Designing a minibinder against a DUF2533 domain

The target is a DUF2533 domain-containing protein from Bacillales.

Target sequence: MSVHKDLINHAANQNKTYQVFQELDQQRENYIEEAVELCKQGLPFSTDKINEVTNRMNKINLRFVPTRKNVTIEMVREYVKSLTNQQ

Starting binder sequence: SDEEKKKRLARIIRQNEEDRKNIRKIQKFQILVIMVLEFLEKNDPNVSEEEVKELKKLLDKIDNDPDIDDEEMHRELEEILEVLKKILRSQ

In silico complex, binder last:
């Protein structure tokens, strides 16, 4: 078996898994923005969707992939408060 | 501190963006490795077995070291790039 083929397959497989991580991370960011927007409006919001994606991302077994932390309702409230006080 | 508590999500978002940038560098580098190896395989190059072993060793080091940090990762990626440059010059 060609050593070149093994290296190609190895790198390609890892690249695909990194892509899955990037797509999930973008989805997680979108859910964070949704929660932040609802919080800004004083509407009920949840972090369940954010943390469901977080859990899926943390199951990805790759080097250099950071562990994503759960986002709590308090963290969202703190962030929104910081936005109104930044000026 | 109270200020640190108020900015926890902001810090997380900034770290997330930086992590995504680093992962894109890894993806770009992996695509480059694939392109070079496919080129070498198709063009019947005079690539030495030792050069191929060194590339595999560097890739395995990145893949298998759970504690490698971003600075060390960049150094390892640069070493792999230098090996690839040597292979291309020998063509």

Nothing here is measured: structures and binding effects alike are computed predictions.

What happens to binding when the binder carries Arg20→Glu and Leu37→Phe in helix 2, with Asp60→Glu in helix 3? Arg20 forms salt bridges with target Asp25 and Glu29, Leu37 rests on target Leu7 and Ile8, and Asp60 has no steady partner.

Prediction: Binding probably deteriorates, and the binder cannot be placed reliably. A glutamate facing two acidic residues would turn attraction into repulsion, a plausible cause.

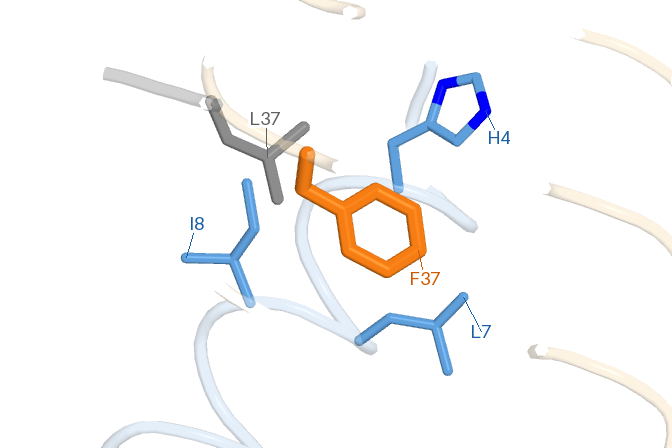
Leu37→Phe beside target His4, Leu7 and Ile8, with the old side chain gray, the new one orange and target residues blue. Dashes in these pictures mark polar contacts in a single prediction; only those that persist from model to model count as bonds in the text.

Should Ala10→Val, Ile12→Leu and Gln27→Ala bind worse than the best design so far, still the starting one? In helix 1, Ala10 touches target Tyr79 and Ile12 grazes Arg28 and Met75. In helix 2, Gln27 hydrogen-bonds to target Asn15 and Gln19.

Prediction: Yes, it should bind worse. Its position is uncertain, but alanine cannot make the glutamine's side-chain hydrogen bonds, which may matter.

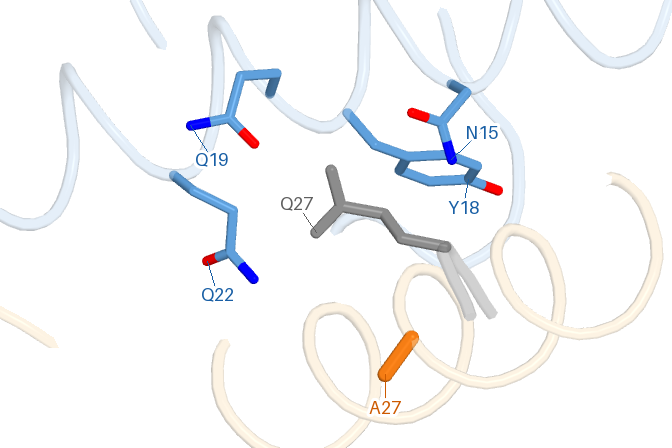
Gln27→Ala, overlaid on the earlier pose, near target Asn15, Tyr18, Gln19 and Gln22.

Suppose Lys5→Pro, Ile34→Val and Glu38→Arg were present. Would this be a poorer binder? Lys5 in helix 1 brushes target Glu78, while in helix 2 Ile34 meets target Ala11 and Ala12, and Glu38 meets Ile8.

Prediction: Yes, probably a poorer one, with no dependable pose. Proline might disturb helix 1, and the charge reversal at 38 is another suspect.

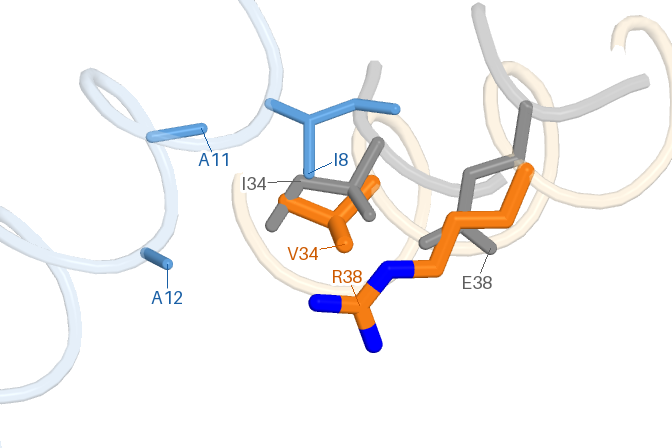
Ile34→Val and Glu38→Arg near target Ile8, Ala11 and Ala12.

What's the likely effect of Glu4→Phe in helix 1, Gln15→Ser in the following loop and Lys53→Arg in helix 3? None of the original residues contacts the target steadily.

Prediction: Likely a gain in binding, and all three substitutions are carried forward. Ser15 hydrogen-bonds to target Asp25 and Glu29, while Phe4 and Arg53 find no steady partner. A short hydroxyl side chain may suit this acidic patch, though it is not tested alone.

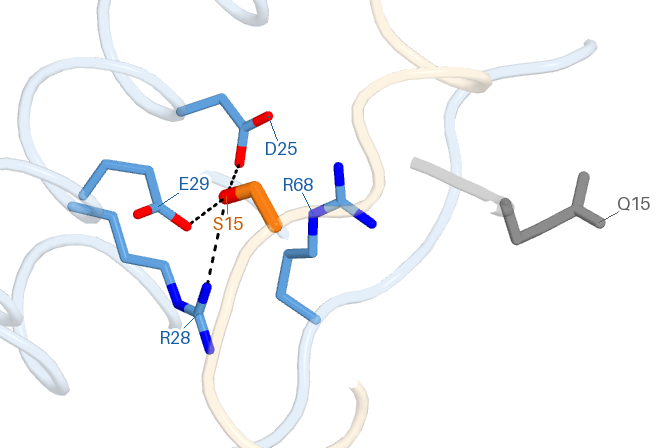
Gln15→Ser, with the old binder overlaid on the new pose, near target Asp25, Arg28, Glu29 and Arg68.

How does binding respond to Asp2→Glu, Gln30→Lys and Val52→Ala? Asp2 in helix 1 has no lasting contact, Gln30 in helix 2 hydrogen-bonds to target Gln14 and Asn15, and Val52 in helix 3 sits against target Val3 and His4.

Prediction: Binding probably weakens, and no clear arrangement emerges. Lysine may bury a charge among neutral neighbours, and alanine offers less nonpolar surface than valine.

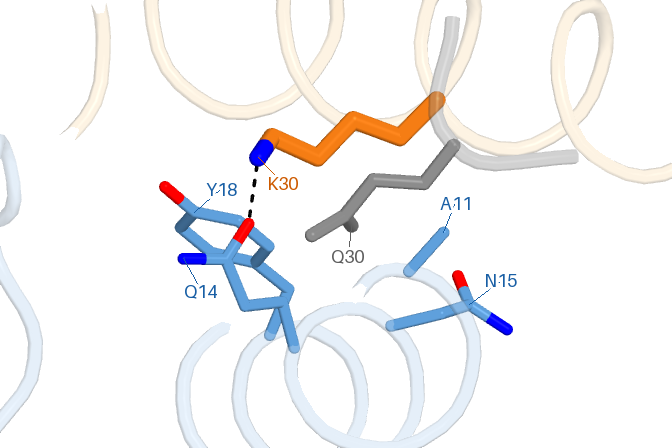
Gln30→Lys among target Ala11, Gln14, Asn15 and Tyr18.

Should a design with Ile12→Met, Ile13→Val and Asp65→Asn bind worse than the best design so far? In helix 1, Ile12 touches target Met75, and Ile13 nestles among Ile32, Met75 and Tyr79. The backbone of loop residue Asp65 hydrogen-bonds to target Arg63.

Prediction: Yes, it should bind far worse. Valine may underfill the hydrophobic site around 13, but without a trustworthy pose that remains a guess.

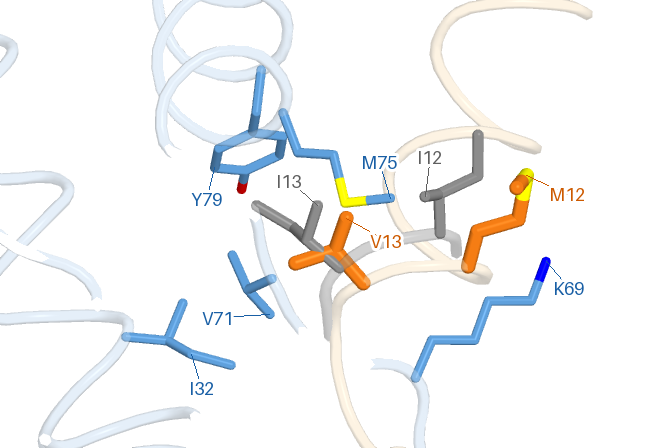
Ile13→Val and Ile12→Met near target Ile32, Lys69, Val71, Met75 and Tyr79.

Would Leu9→Met, Arg24→Lys, Gln27→Glu and Glu41→Leu make a poorer binder? Leu9 in helix 1 lies against target Glu78 and Tyr79. Along helix 2, Arg24 skims target Gln22, Gln27 bonds to Asn15 and Gln19, and Glu41 touches Lys5.

Prediction: Yes, a poorer one is expected, and its placement is unresolved. Glutamate, like alanine, lacks the amide donor at 27, which may link the two losses.

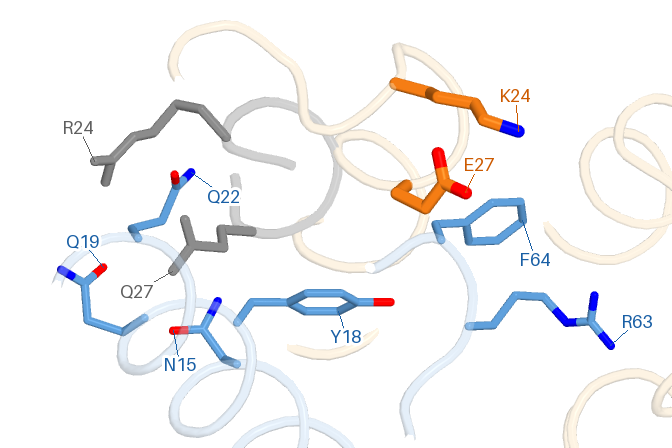
Gln27→Glu and Arg24→Lys, overlaid on the earlier pose, near target Asn15, Tyr18, Gln19 and Gln22.

What's the likely effect of Ile13→Phe, Ile31→Asn, Glu41→Trp and Met73→Phe? Ile13 occupies the site by target Ile32, Met75 and Tyr79. In helix 2, Ile31 grazes target Asn15 and Glu41 meets Lys5, while Met73 in helix 4 touches target Phe64.

Prediction: Likely a loss in binding. No reliable complex shows why, though the new aromatic rings may crowd sites that accommodate slimmer side chains.

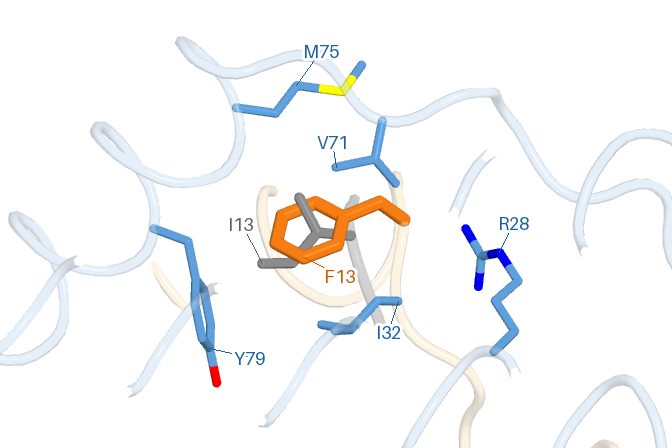
Ile13→Phe among target Arg28, Ile32, Val71, Met75 and Tyr79.

What happens to binding with Gln30→Leu in helix 2, and Lys56→Phe and Asp63→Glu in helix 3? Gln30 hydrogen-bonds to target Gln14 and Asn15, Lys56 leans on Leu7, and Asp63 bonds to His10 and Gln14.

Prediction: Binding probably improves greatly, and all three are kept. Leu30 fits against target Ala11, Gln14, Asn15 and Tyr18, and Phe56 covers Val3, Asp6, Leu7 and His10. Glu63 retains the bond to His10 and lies along it and Gln14. Broader nonpolar contact with this target helix may explain their joint gain.

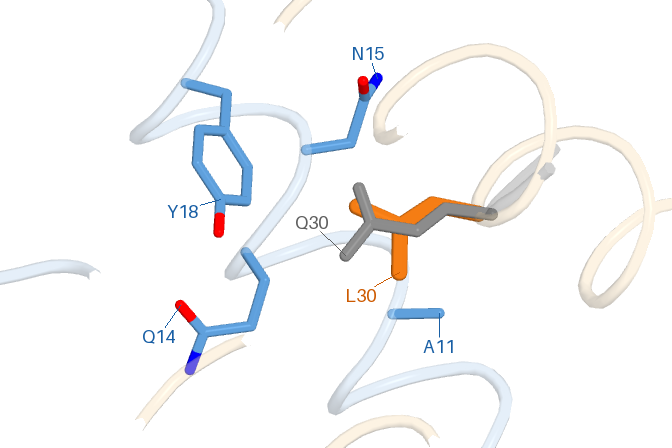
Gln30→Leu among target Ala11, Gln14, Asn15 and Tyr18.

Should Leu37→Gly, Pro45→Ala and Glu63→Met bind worse than this new best design? Leu37 covers target His4, Leu7 and Ile8, loop residue Pro45 has no steady partner, and Glu63 bonds to target His10.

Prediction: Yes, it should bind much worse. Gly37 and Ala45 hardly reach the target, and Met63 only brushes target Tyr18. Losing the polar link to His10 is one plausible cause.

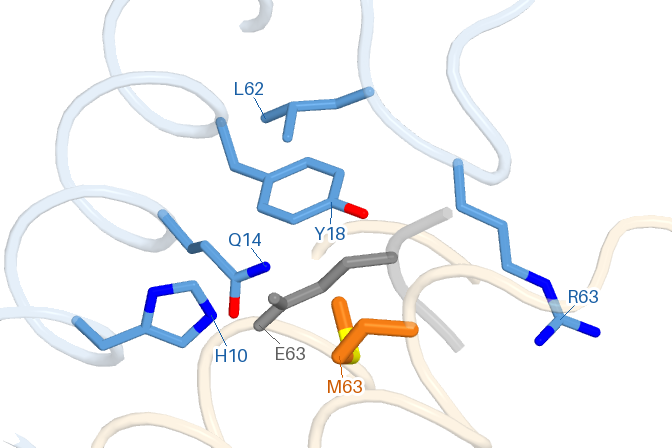
Glu63→Met near target His10, Gln14, Tyr18, Leu62 and Arg63.

Suppose Arg20→Gly, Val52→Tyr, Glu63→His and Asp69→Val were present. Would the binder be poorer? Arg20 pairs with target Asp25, Val52 touches Val3, His4 and Leu7, Glu63 bonds to His10, and loop residue Asp69 skims target Phe64.

Prediction: Yes, probably far poorer, with no credible pose. The design gives up two charged contacts and puts a bulky ring at 52, and any of these could contribute.

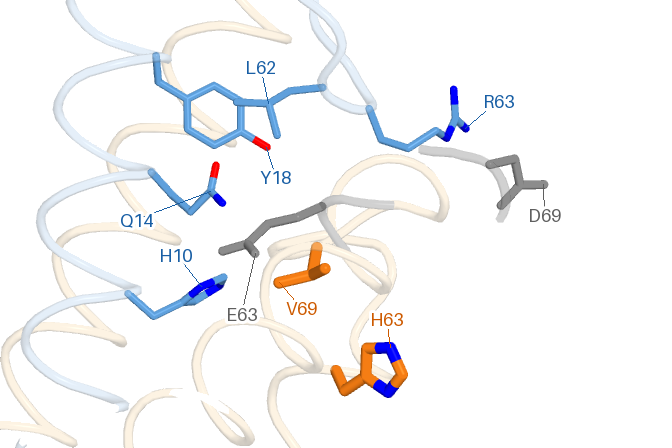
Glu63→His and Asp69→Val, overlaid on the earlier pose, near target His10, Gln14, Tyr18 and Arg63.

What's the likely effect of Arg14→Tyr, Arg24→Gln, Leu37→Arg and Glu41→Asp? Loop residue Arg14 forms salt bridges with target Glu29 and Glu33 and bonds to Tyr79. Leu37 covers target His4, Leu7 and Ile8, while Arg24 and Glu41 make only glancing contacts.

Prediction: Likely a large loss in binding, and the pose is uncertain. Tyrosine may fit poorly at 14, and arginine at 37 would press a charge against nonpolar residues.

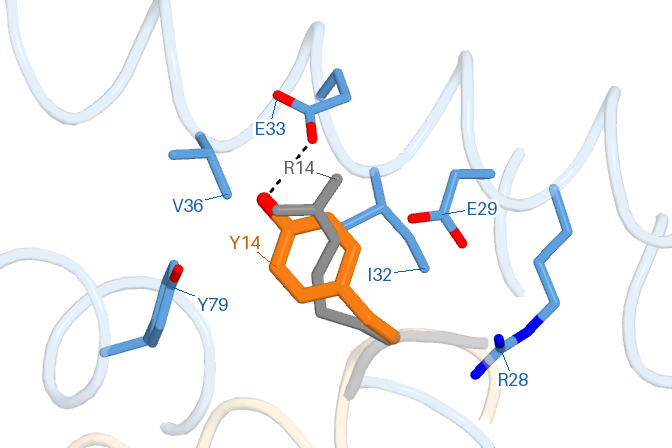
Arg14→Tyr near target Arg28, Glu29, Ile32, Glu33 and Tyr79.

What happens to binding with Arg20→Lys, Leu37→Tyr, Phe56→Leu and Asp70→Tyr? Arg20 bonds to target Gln22, Asp25 and Gln26. Leu37 and Phe56 both touch target Leu7 and its neighbours, and Asp70 in helix 4 grazes target Phe64.

Prediction: Binding probably deteriorates sharply. Tyr37 keeps the leucine's partners and Tyr70 bonds to the backbone of target Phe64, but Lys20 loses the salt bridge and Leu56 reaches only Leu7. Positive charge alone may not suffice at 20, nor a smaller hydrophobe at 56.

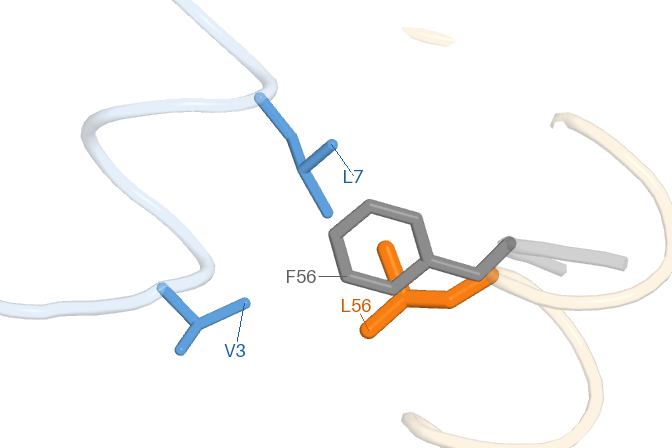
Phe56→Leu, with the old binder overlaid on the new pose, near target Val3 and Leu7.

Should Lys6→Phe, Leu30→Ile and Glu38→Ala bind worse than the best design so far? Lys6 in helix 1 touches target Leu83 and Gln86, Leu30 sits between Ala11 and Tyr18, and Glu38 meets Ile8.

Prediction: Yes, far worse binding is expected, with no settled placement. Isoleucine branches nearer the backbone than leucine and may fit badly, though either companion substitution could be responsible.

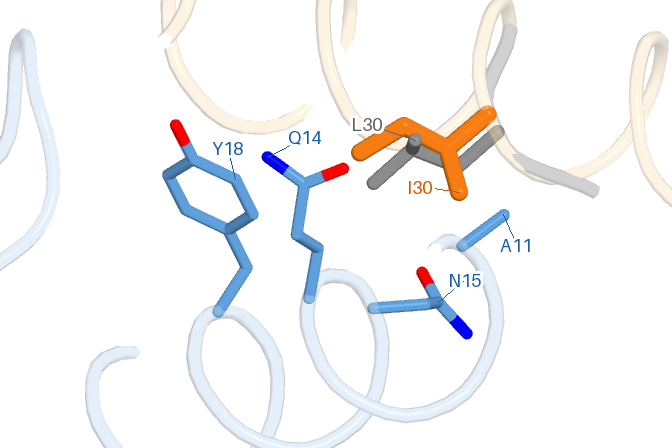
Leu30→Ile among target Ala11, Gln14, Asn15 and Tyr18.

Would Ile34→Val, Leu37→Gly, Phe56→Trp and Met73→Leu make a poorer binder? Ile34 touches target Ala11 and Ala12, Leu37 covers His4, Leu7 and Ile8, Phe56 spans Val3 to His10, and Met73 meets Phe64.

Prediction: No, probably about as good as before, and the substitutions are not kept. Val34 and Leu73 retain the old partners, Trp56 covers target Asp6, Leu7 and His10, and Gly37 loses nearly all contact. Leucine at 37 thus seems dispensable here, which casts more suspicion on Met63 in the earlier Gly37 design.

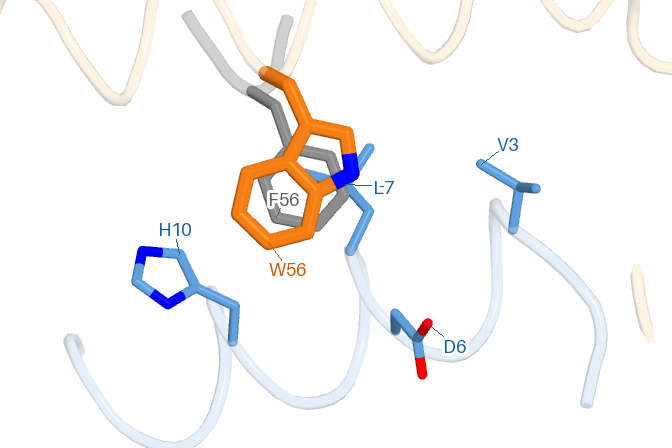
Phe56→Trp against target Val3, Asp6, Leu7 and His10.

What's the likely effect of Arg14→Leu, Phe56→Tyr and Glu63→Gln? Arg14 pairs with target Glu29 and Glu33, while Phe56 and Glu63 both engage target His10.

Prediction: Likely a large loss in binding. Leu14 merely skims target Tyr79, and neither Tyr56 nor Gln63 holds a steady contact. Leucine's side chain cannot hydrogen-bond, a hydroxyl may be unwelcome at 56, and 63 may need its charge.

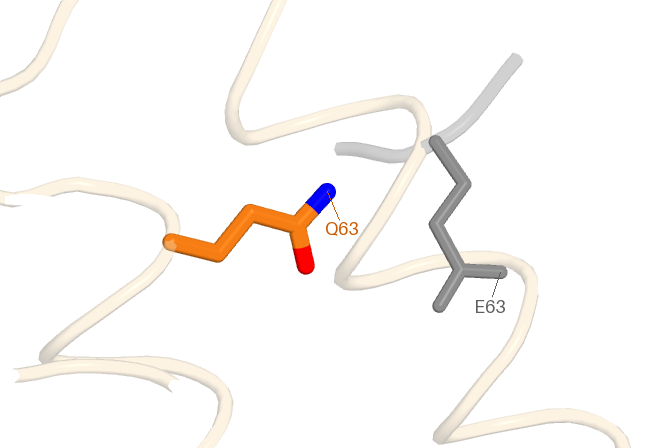
Glu63→Gln, with the old binder overlaid on the new pose and no target residue close enough to draw.

How does binding respond to Arg14→His, Val33→Ile, Ile34→Val and Val47→Ile? Arg14 engages target Glu29, Glu33 and Tyr79. In helix 2, Val33 touches target Leu7, and Ile34 touches Ala11 and Ala12. Loop residue Val47 has no steady partner.

Prediction: Binding probably improves, and all four are carried forward. His14 hydrogen-bonds to target Glu29 and Tyr79, so the salt bridges appear replaceable. Ile33 stays on Leu7, Val34 adds Ile8, and Ile47 reaches His4. Closer packing may help, but Val34 also appears in weaker and unchanged designs, so it earns no separate credit.

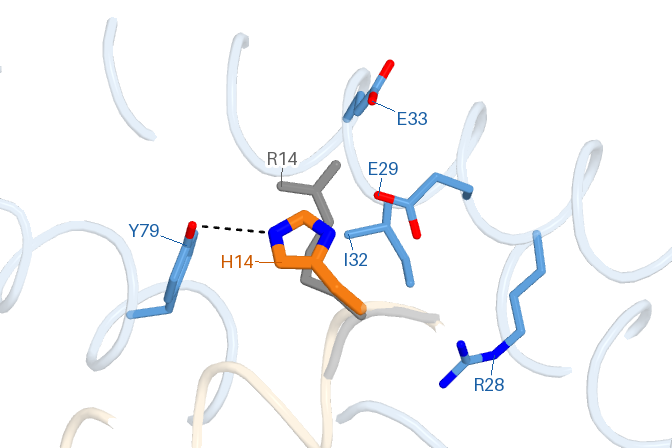
Arg14→His near target Arg28, Glu29, Ile32, Glu33 and Tyr79.

Should Val52→Ala, Leu55→Val and Met73→Leu bind worse than the best design so far? In helix 3, Val52 touches target Val3, His4 and Leu7, and Leu55 touches Leu7. Met73 meets target Phe64.

Prediction: Yes, it should bind far worse. Ala52 retains only Val3, while Val55 and Leu73 keep the old partners. Since Leu73 seems tolerated in an earlier design, shrinking the side chains around target Leu7 is the likelier cause.

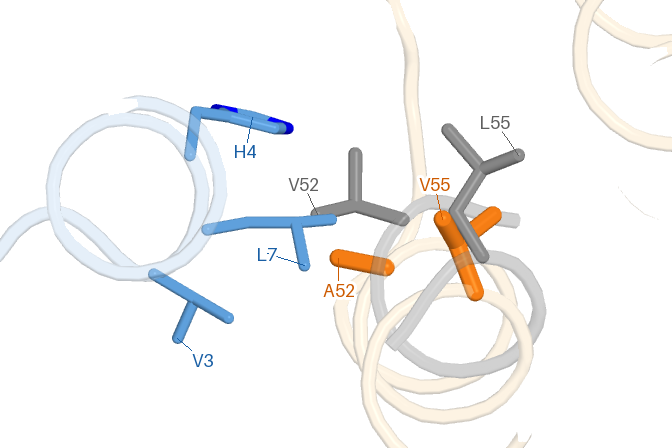
Val52→Ala and Leu55→Val near target Val3, His4 and Leu7.

The best design overall, predicted to bind far better than the start and with a confidently modelled interface, carries Glu4→Phe, Arg14→His, Gln15→Ser, Gln30→Leu, Val33→Ile, Ile34→Val, Val47→Ile, Lys53→Arg, Lys56→Phe and Asp63→Glu.

Final binder sequence: SDEFKKKRLARIIHSNEEDRKNIRKIQKFLILIVMVLEFLEKNDPNISEEEVRELFKLLDKIENDPDIDDEEMHRELEEILEVLKKILRSQ

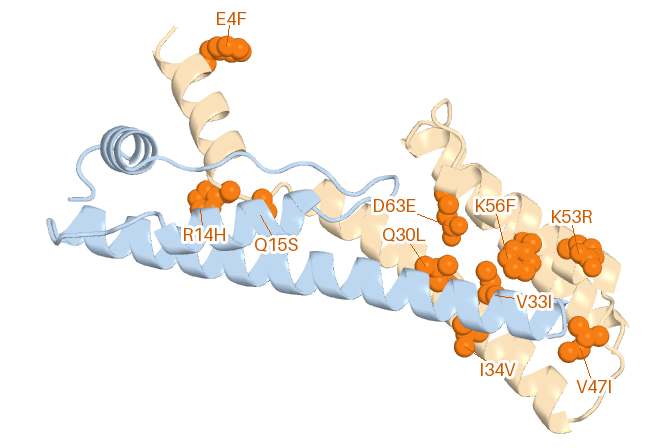
The final complex, with the target pale blue, the binder pale orange and side chains that differ from the start as orange spheres.

What, then, does this target want? The predictions favor nonpolar cover along its helix from Val3 to Tyr18: leucine at binder position 30, phenylalanine or perhaps tryptophan at 56, and aliphatic side chains at 33, 34, 52 and 55. They also favor binder Ile13 against target Ile32, Met75 and Tyr79.

The preferred polar partners are binder Glu63 for target His10 and Gln14, Gln27 for Asn15 and Gln19, Arg20 for Asp25, and His14 and Ser15 around Glu29. Designs are predicted to suffer when they replace Arg20 or Gln27, remove the acid at 63, resize 13 or 52, or put lysine or isoleucine at 30, or leucine or tyrosine at 14 or 56. Because the substitutions always come in groups, each of these preferences is an inference.